The antibody covers a largely helical surface of a CopG-like DNA-binding protein from Archaeoglobus veneficus, where charged side chains lie among leucines and tyrosines. All structures and effects on binding described here are computed, and none has been tested experimentally.

Target: MPKKRGDRKQETVSIRLPEELIREIERIIDEHPELGYVSVPEFVREAVRDYILYLRSLERESAESSTEQPQ

Starting heavy and light variable domains: VH: EVQLVESGGGLVQPGGSLRLSCAASGFTISSYEMHWVRQAPGKGLEWVAATLPALGSTTYADSVKGRFTISADTSKNTAYLQMNSLRAEDTAVYYCARSSISRGGAFDYWGQGTLVTVSS VL: DIQMTQSPSSLSASVGDRVTITCRASQSVGLRLAWYQQKPGKAPKLLIYSVASLESGVPSRFSGSRSGTDFTLTISSLQPEDFATYYCQQTILGYTFGQGTKVEIK

Predicted complex (target, then binder):
């Protein structure tokens, strides 16, 4: 089976998180089915994307993009 | 106790200019992001512009870029929308709102709105 | 830009009915999703923020949930004062509103 290399956006790396943090995420997912999370990895990817977009919104670019603000 | 009061709306000819004000009380605008949202007669809500007065940053909807300028005067606790090169499609009620990070960026307080009519 | 598509555009229901309104995002908005109620001649009022959190003073018959990029506002038992137009809004990238859903009480 040919492998797609070099320009694949689906390449991933693994990171390790403290077990206490994982258990907190699991508790949130279980206690809040209305939030619609289906797995710990999904939760983590979404939180990271949200934080990245938040940090970009603090950039001093005219026009754009930014959306969220700190208080 | 939190209040936002818009003013400065009125009738203006196409190509004209108008400046809206949003006077805030019960909170300090330098601690929040301030927004303008408009609603054409019988239509839905359209976000127009935002400013974060503490950082001086601004963002605009594509439909108004280059024609509208949002600003704030923290000493007067007031946000402004300078509208230039007005067009008939800019006719709307203009609302001032603030957003809150503790509410995920949702707009927790709105003013009563001020009507802008662009007509020959 | 992130587009927010509401359905239905309008509905009629009786007092006591369960009503659902759906909002679909064109891409992920995380939990940065709010719902507003607007009555004729009035400014919008925040009902729900962060998908499912009720704003202070909002009756518990209102609830929100998410599945993927689909968001739902539910009114568990419709009351006469719930006649209004409802808007969703994403706040992660821009501040895009859905086109609105008008709820009429029969």
């Amino acid at each position: 089976m040919p492998k797609k290399r070099g320009d694949r956006k689906q390449e991933t790396v693994s990171i390790r998180l403290p077990e206490e943090l994982i258990r907190e995420i699991e508790r949130i997912i279980d206690e809040h089915p209305e939030l619609g999370y289906v797995s710990v990895p999904e939760f983590v990817r979404e939180a990271v994307r949200d934080y990245i977009l938040y940090l970009r919104s603090l950039e001093r670019e005219s026009a754009e993009s930014s959306t969220e603000q700190p208080q | 106790e939190v209040q936002l009061v818009e003013s400065g709306g009125g009738l203006v000819q196409p190509g004209g200019s108008l400046r809206l004000s949003c006077a805030a009380s019960g909170f300090t605008i330098s601690s929040y992001e301030m927004h303008w949202v408009r609603q054409a007669p019988g239509k839905g809500l359209e976000w127009v512009a935002a400013t974060l007065p503490a950082l001086g940053s601004t963002t605009y909807a594509d439909s108004v870029k280059g024609r509208f300028t949002i600003s704030a005067d923290t000493s007067k606790n007031t946000a402004y929308l300078q509208m230039n090169s007005l067009r008939a499609e800019d006719t709307a009620v203009y609302y001032c709102a603030r957003s809150s990070i503790s509410r995920g960026g949702a707009f927790d307080y709105w003013g009563q709105g001020t009507l802008v009519t662009v007509s020959s | 830009d992130i587009q927010m598509t509401q359905s239905p555009s309008s509905l009629s229901a009786s007092v006591g009915d369960r009503v659902t309104i759906t909002c679909r995002a064109s891409q992920s908005v995380g939990l940065r999703l709010a719902w507003y109620q607007q009555k004729p001649g009035k400014a919008p009022k925040l009902l729900i923020y962060s998908v499912a959190s009720l704003e202070s003073g909002v009756p518990s018959r209102f609830s929100g949930s998410r599945s993927g990029t689909d968001f739902t506002l539910t009114i568990s038992s419709l009351q006469p004062e719930d006649f209004a137009t409802y808007y969703c809004q994403q706040t992660i990238l821009g501040y895009t509103f859905g086109q609105g859903t008008k709820v009429e009480i029969k």

Numbering is sequential along each chain. Antibody residues are marked heavy or light, and unmarked residues are the target's. At the outset, light Gln27 and Ser28 hydrogen-bond to Arg49, light Arg32 pairs with Asp50, and light Ile92 rests on Leu53. Light Leu31, Val51, Ala52 and Ser65 cover Glu34, Leu35 and Tyr37, while framework residue light Arg66 bonds to the backbone of Glu34 and Leu35 and pairs with Glu46. Each trial modifies the parent, the best design so far.

The first trial combines heavy Tyr32Asn, heavy Thr58Gln and light Arg32Lys. The tyrosine has no steady contact, the threonine grazes Glu61, Ser62 and Glu64, and the arginine forms the Asp50 salt bridge. With these replacements in place, the target is predicted to be engaged less well than by the parent. No reliable pose emerges, so the loss cannot be traced to one residue.

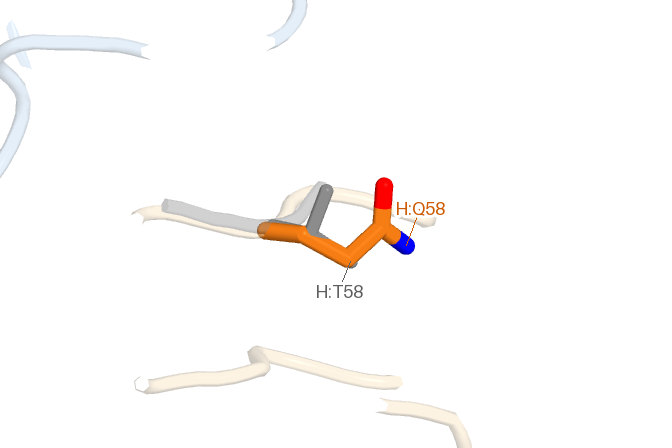
Heavy Thr58Gln is laid onto the parent's pose, with the old side chain gray and the new one orange; target residues, blue elsewhere, are too distant to draw. Each close-up shows one of several predicted models, with close polar atoms joined by dashes; the text counts only contacts that most of the models share.

Next come heavy Glu33His, heavy Ile101Trp and light Leu31Ile. The glutamate has no regular partner, the isoleucine in CDR-H3 just brushes Tyr54, and the leucine lies against Leu35 and Tyr37. The set seems, in the model, to enhance affinity greatly, and becomes the parent. In a shifted pose, heavy Trp101 spreads over Asp50, Tyr51 and Tyr54 and makes a backbone hydrogen bond with Gln71. Heavy His33 grazes Ser57, heavy Leu55 reaches Leu58, light Ile31 retains only Tyr37, and light Gln27 releases Arg49. The broad indole is a plausible source of the gain, though this trial does not isolate it.

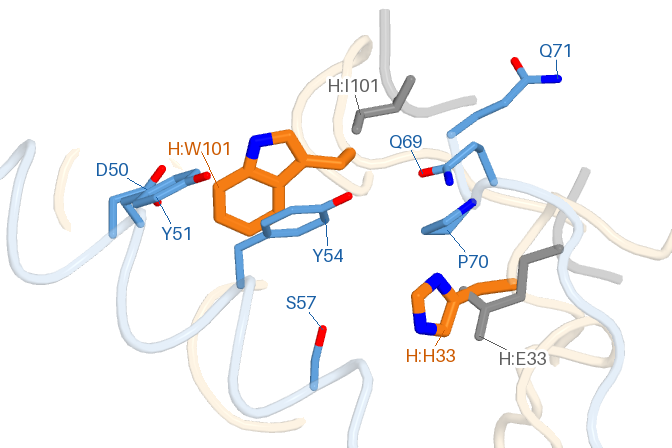
Heavy Ile101Trp and Glu33His are shown with Asp50, Tyr51, Tyr54, Ser57 and Gln71.

Heavy Ala54Asn, heavy Leu55Thr and light Ser28Gln follow. The alanine has no lasting contact, the leucine touches Leu58, and the serine bonds to Arg49 through both backbone and side chain. If the binder undergoes these replacements, its complex is expected to form about as readily, and the parent stays. Light Gln28 keeps only the backbone bond, and heavy Asn54 finds no partner. As the pose moves, heavy Thr55 and Ser57 bond to the target's backbone and heavy Leu52 takes over packing on Leu58, so gains may offset losses.

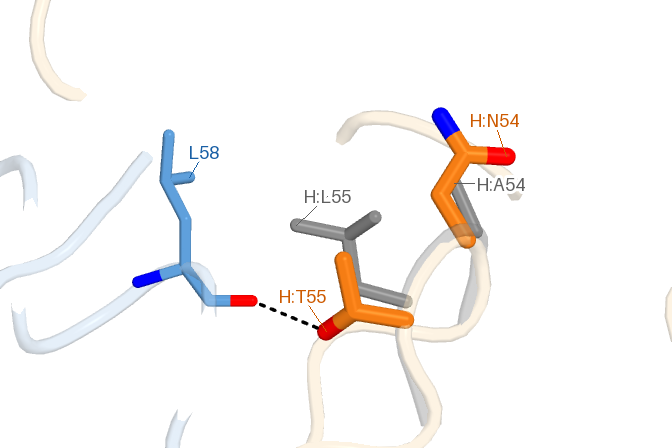
Heavy Leu55Thr and Ala54Asn appear near Leu58, with the parent laid onto the new pose.

Light Ile31Leu reverts a CDR-L1 residue that leans on Tyr37. This yields a binder predicted to grip the target about as firmly as the parent, which is retained. Leucine touches both Leu35 and Tyr37 again, but either aliphatic shape apparently suffices. The earlier gain therefore probably comes from the heavy chain.

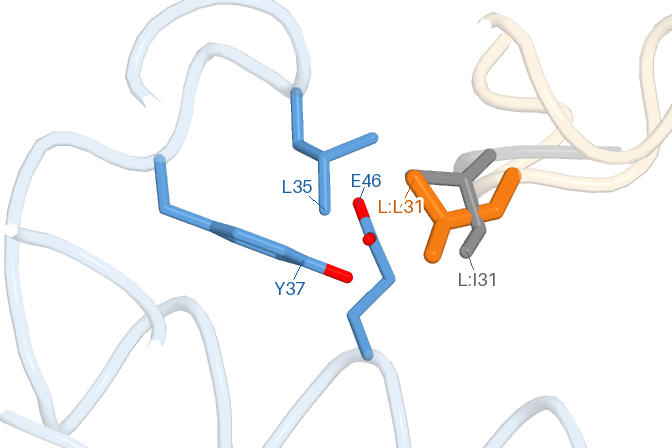
Light Ile31Leu is shown with Leu35, Tyr37 and Glu46.

Heavy Ser57His enlarges a CDR-H2 residue that skims the target's Ser57, Leu58 and Glu59. Predicted binding goes down, and the replacement is dropped. The histidine settles against the target's Ser57 and Glu61 while the pose shifts, so making room for the ring may cost more than its contacts return.

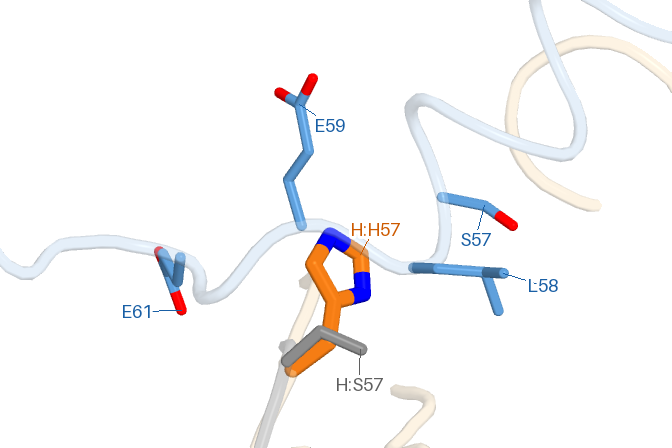
Heavy Ser57His is shown beside the target's Ser57, Leu58, Glu59 and Glu61.

The next trial joins heavy Tyr32Asn, heavy Ser100His and light Ile92Asn. The tyrosine still lacks a steady partner, the serine touches Gln71, and the isoleucine in CDR-L3 covers Leu53. With these in place, modeled engagement is far worse, and the parent stands. There is no dependable pose to inspect. A polar amide would suit Leu53 poorly, but either heavy replacement could also contribute.

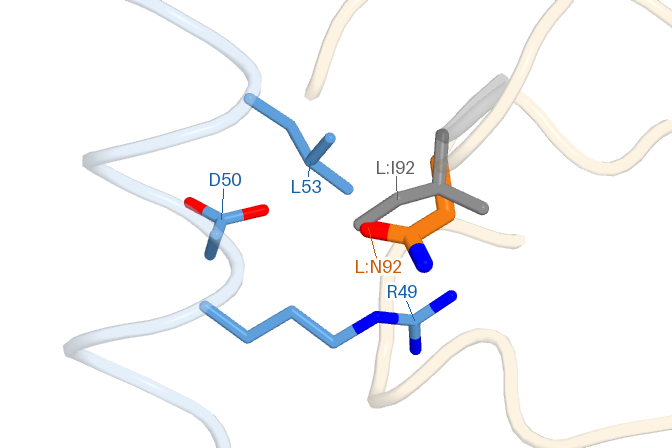
Light Ile92Asn is laid onto the parent's pose near Arg49, Asp50 and Leu53.

Heavy Ser30Asp, Tyr32Arg and Leu55Asn alter a serine that grazes Glu68, the same unengaged tyrosine, and the leucine on Leu58. Together they seem to diminish predicted affinity sharply and are discarded. In the altered pose, heavy Asp30 has no stable contact, heavy Arg32 pairs with Glu68, and heavy Asn55 lies against Arg60. A salt bridge to the presumably mobile tail may be poor compensation for lost hydrophobic packing or the missing tyrosine ring.

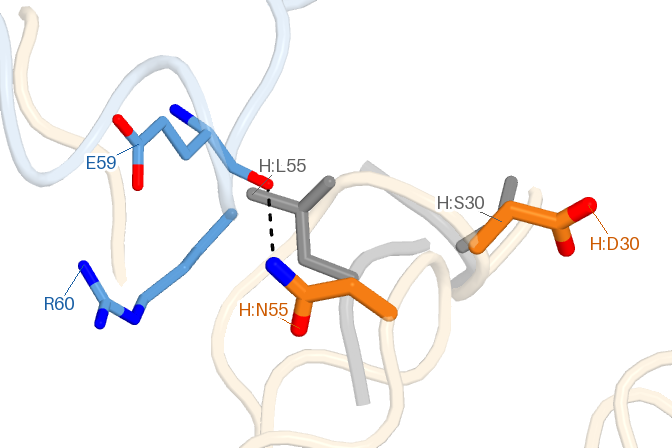
Heavy Leu55Asn and Ser30Asp appear with Glu59 and Arg60, the parent laid onto the new pose.

Heavy Trp101Leu exchanges the ring that contacts Asp50, Tyr51, Tyr54 and Gln71. If the binder undergoes this replacement, the complex is expected to form less readily, so tryptophan stays. The pose moves and leucine holds no steady contact. Hydrophobicity alone appears insufficient, and the indole's reach and flat face probably matter.

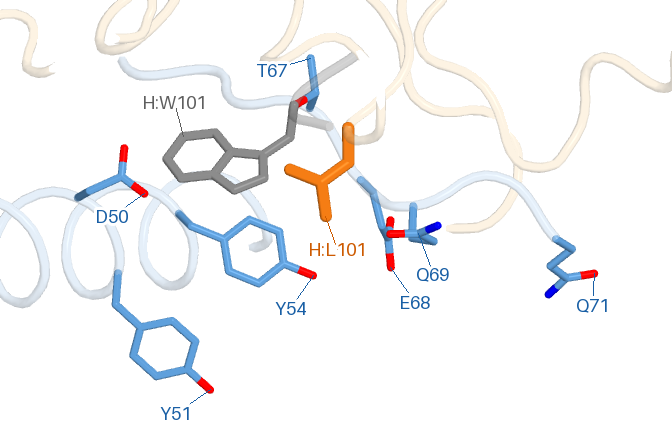
Heavy Trp101Leu is shown with Asp50, Tyr51, Tyr54 and tail residues including Gln71.

Heavy Thr59Lys changes a CDR-H2 residue with no consistent target contact. It yields a binder predicted to grip more firmly, which becomes the parent. The lysine has no consistent contact either, so the interface does not explain the gain. Long-range attraction to this glutamate-rich target is one possibility.

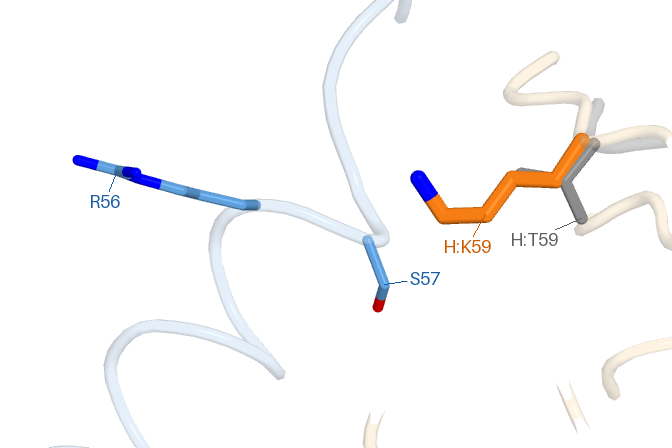
Heavy Thr59Lys is shown with Arg56 and Ser57 of the target.

Heavy Tyr32His, heavy Trp101Leu and light Gly30Arg are tried together. In this parent the tyrosine packs against and hydrogen-bonds to Gln71, the tryptophan rests on Tyr54, and the glycine lightly touches Glu46 and Arg49. Computed binding falls steeply, and the parent is kept. No credible pose results. Losing the indole is already unfavorable alone, and a bulky cation near Arg49 may add to the cost.

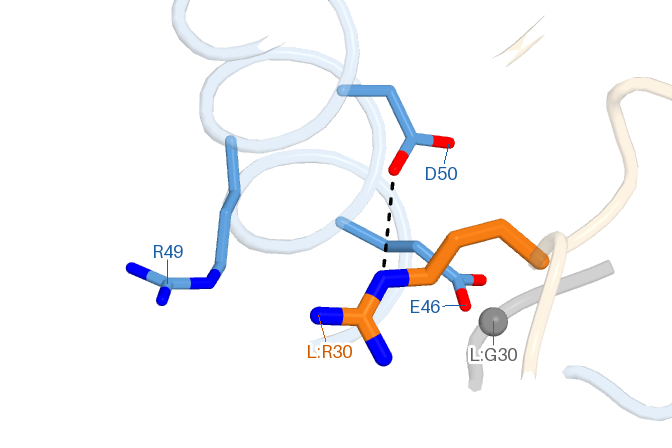
Light Gly30Arg is shown with Glu46, Arg49 and Asp50.

Heavy Leu55Val, heavy Ser100Leu and light Ile92Leu replace residues that touch, respectively, Leu58, Gln71, and both Asp50 and Leu53. With these in place, the target is predicted to be engaged better, and the variant becomes the parent. The pose adjusts so that heavy Val55 meets Leu58 and Arg60, light Leu92 meets Arg49 and Leu53, and heavy Trp101 also reaches Leu53. Heavy Leu100 has no steady contact. Closer nonpolar packing along the helix is a reasonable explanation, but no single replacement can take the credit.

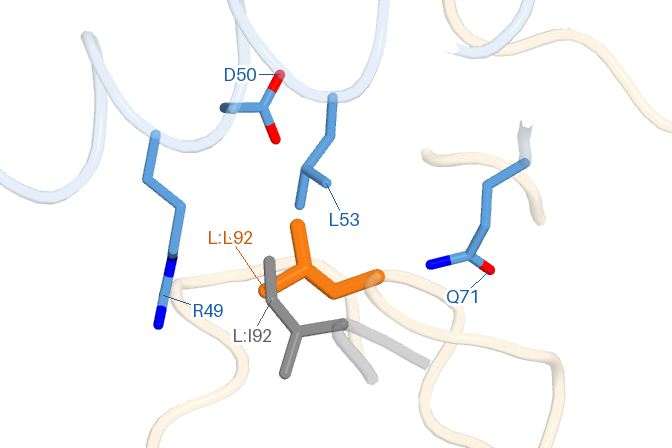
Light Ile92Leu is shown with Arg49, Asp50, Leu53 and Gln71.

Heavy Lys59Thr, heavy Trp101Leu and light Gly30Ser come next. The lysine has no fixed partner, the tryptophan hydrogen-bonds to Asp50 and covers Asp50, Leu53 and Tyr54, and the glycine skims Glu46 and Arg49. The combination seems to diminish modeled affinity greatly and is set aside. Heavy Leu101 keeps only Tyr54, while heavy Thr59 and light Ser30 make glancing contacts. In the shifted pose, light Gln27 gains Arg49, but light Ser28 loses a bond to it and light Leu93 leaves Leu53. Undoing two favorable features probably accounts for much of the drop.

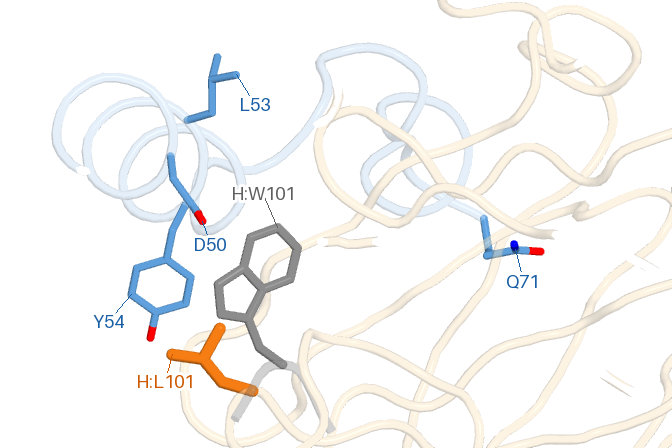
Heavy Trp101Leu is shown with Asp50, Leu53, Tyr54 and Gln71.

Heavy Trp101Ser puts a small polar residue in place of the indole lying on Asp50, Leu53 and Tyr54. If the binder undergoes this replacement, the complex is expected to form far less readily, and the parent remains. The pose shifts and serine makes no lasting contact. As with leucine, the likely problem is too little side chain to span the helix face.

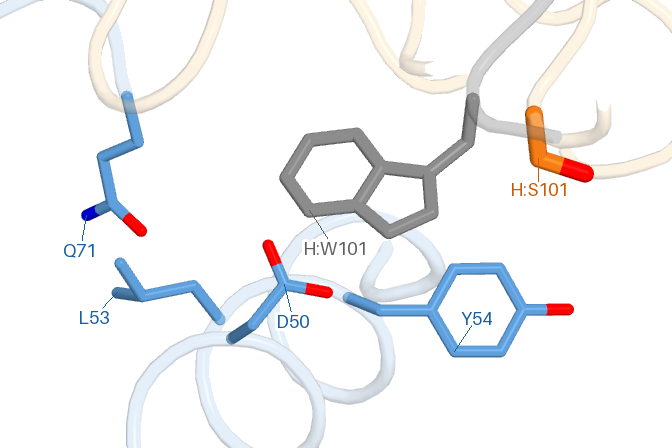
Heavy Trp101Ser is shown with Asp50, Leu53, Tyr54 and Gln71.

Light Ile31Arg introduces a charge where the isoleucine packs against Tyr37. It yields a binder predicted to grip much less firmly and is not kept. The arginine still touches Tyr37, hydrogen-bonds to it and pairs with Glu46, while light Ala52 loses Glu34. Since leucine and isoleucine both serve here, the new bonds may not repay desolvating a charge close to light Arg66, which already pairs with Glu46.

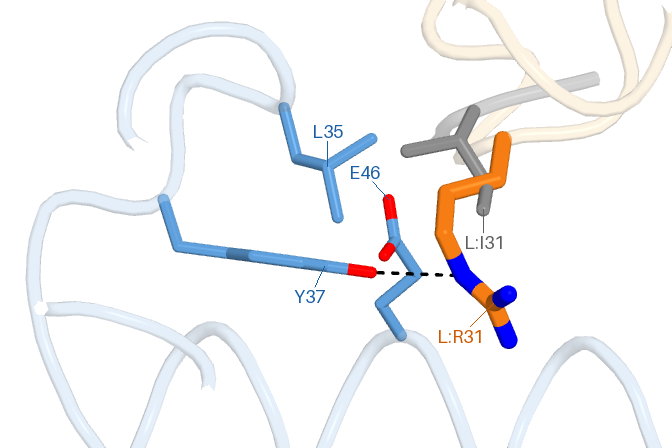
Light Ile31Arg is shown with Leu35, Tyr37 and Glu46.

Light Arg32Lys swaps the cation paired with Asp50. Predicted binding stays about level, and the parent is retained. Lysine preserves the salt bridge and packs against Asp50. As the pose shifts, heavy Trp101 trades Leu53 for Tyr51, light Leu93 leaves Leu53, and light Leu92 gains Asp50. Either cation apparently works, which points toward the heavy replacements in the first trial, although that parent was different.

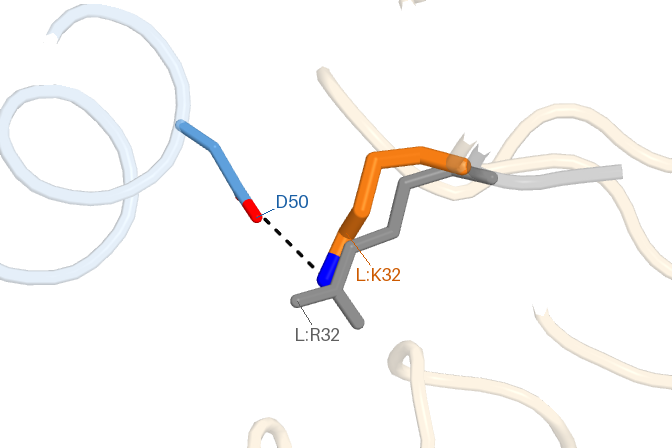
Light Arg32Lys is shown with Asp50.

The best design carries heavy Glu33His, Leu55Val, Thr59Lys, Ser100Leu and Ile101Trp, with light Leu31Ile and Ile92Leu. It is predicted to bind far better than the starting antibody, with moderate confidence in the modeled interface.

Final design: VH: EVQLVESGGGLVQPGGSLRLSCAASGFTISSYHMHWVRQAPGKGLEWVAATLPAVGSTKYADSVKGRFTISADTSKNTAYLQMNSLRAEDTAVYYCARSLWSRGGAFDYWGQGTLVTVSS VL: DIQMTQSPSSLSASVGDRVTITCRASQSVGIRLAWYQQKPGKAPKLLIYSVASLESGVPSRFSGSRSGTDFTLTISSLQPEDFATYYCQQTLLGYTFGQGTKVEIK

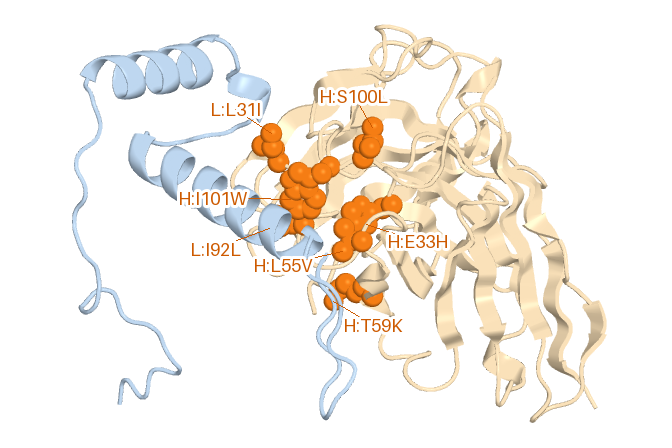
The final complex shows the target in pale blue, the antibody in pale orange, and side chains differing from the start as orange spheres.

For this target, the predictions most clearly favor a large aromatic at heavy 101, covering Asp50, Leu53 and Tyr54. Around it they favor aliphatic residues at light 31 against Tyr37, light 92 against Leu53 and heavy 55 near Leu58, although threonine at heavy 55 is tolerated alongside other replacements. Asp50 accepts arginine or lysine at light 32. Light Ser28 on Arg49 and light Arg66 on Glu34, Leu35 and Glu46 supply polar anchors, though the latter is never varied. Lysine at heavy 59 is favored without an evident contact.

The predictions argue against shrinking heavy Trp101, placing histidine at heavy 57, or putting arginine at light 31 for an extra salt bridge. Heavy Tyr32 is also prudent to keep, since every variant replacing it fares worse, though it is never changed alone.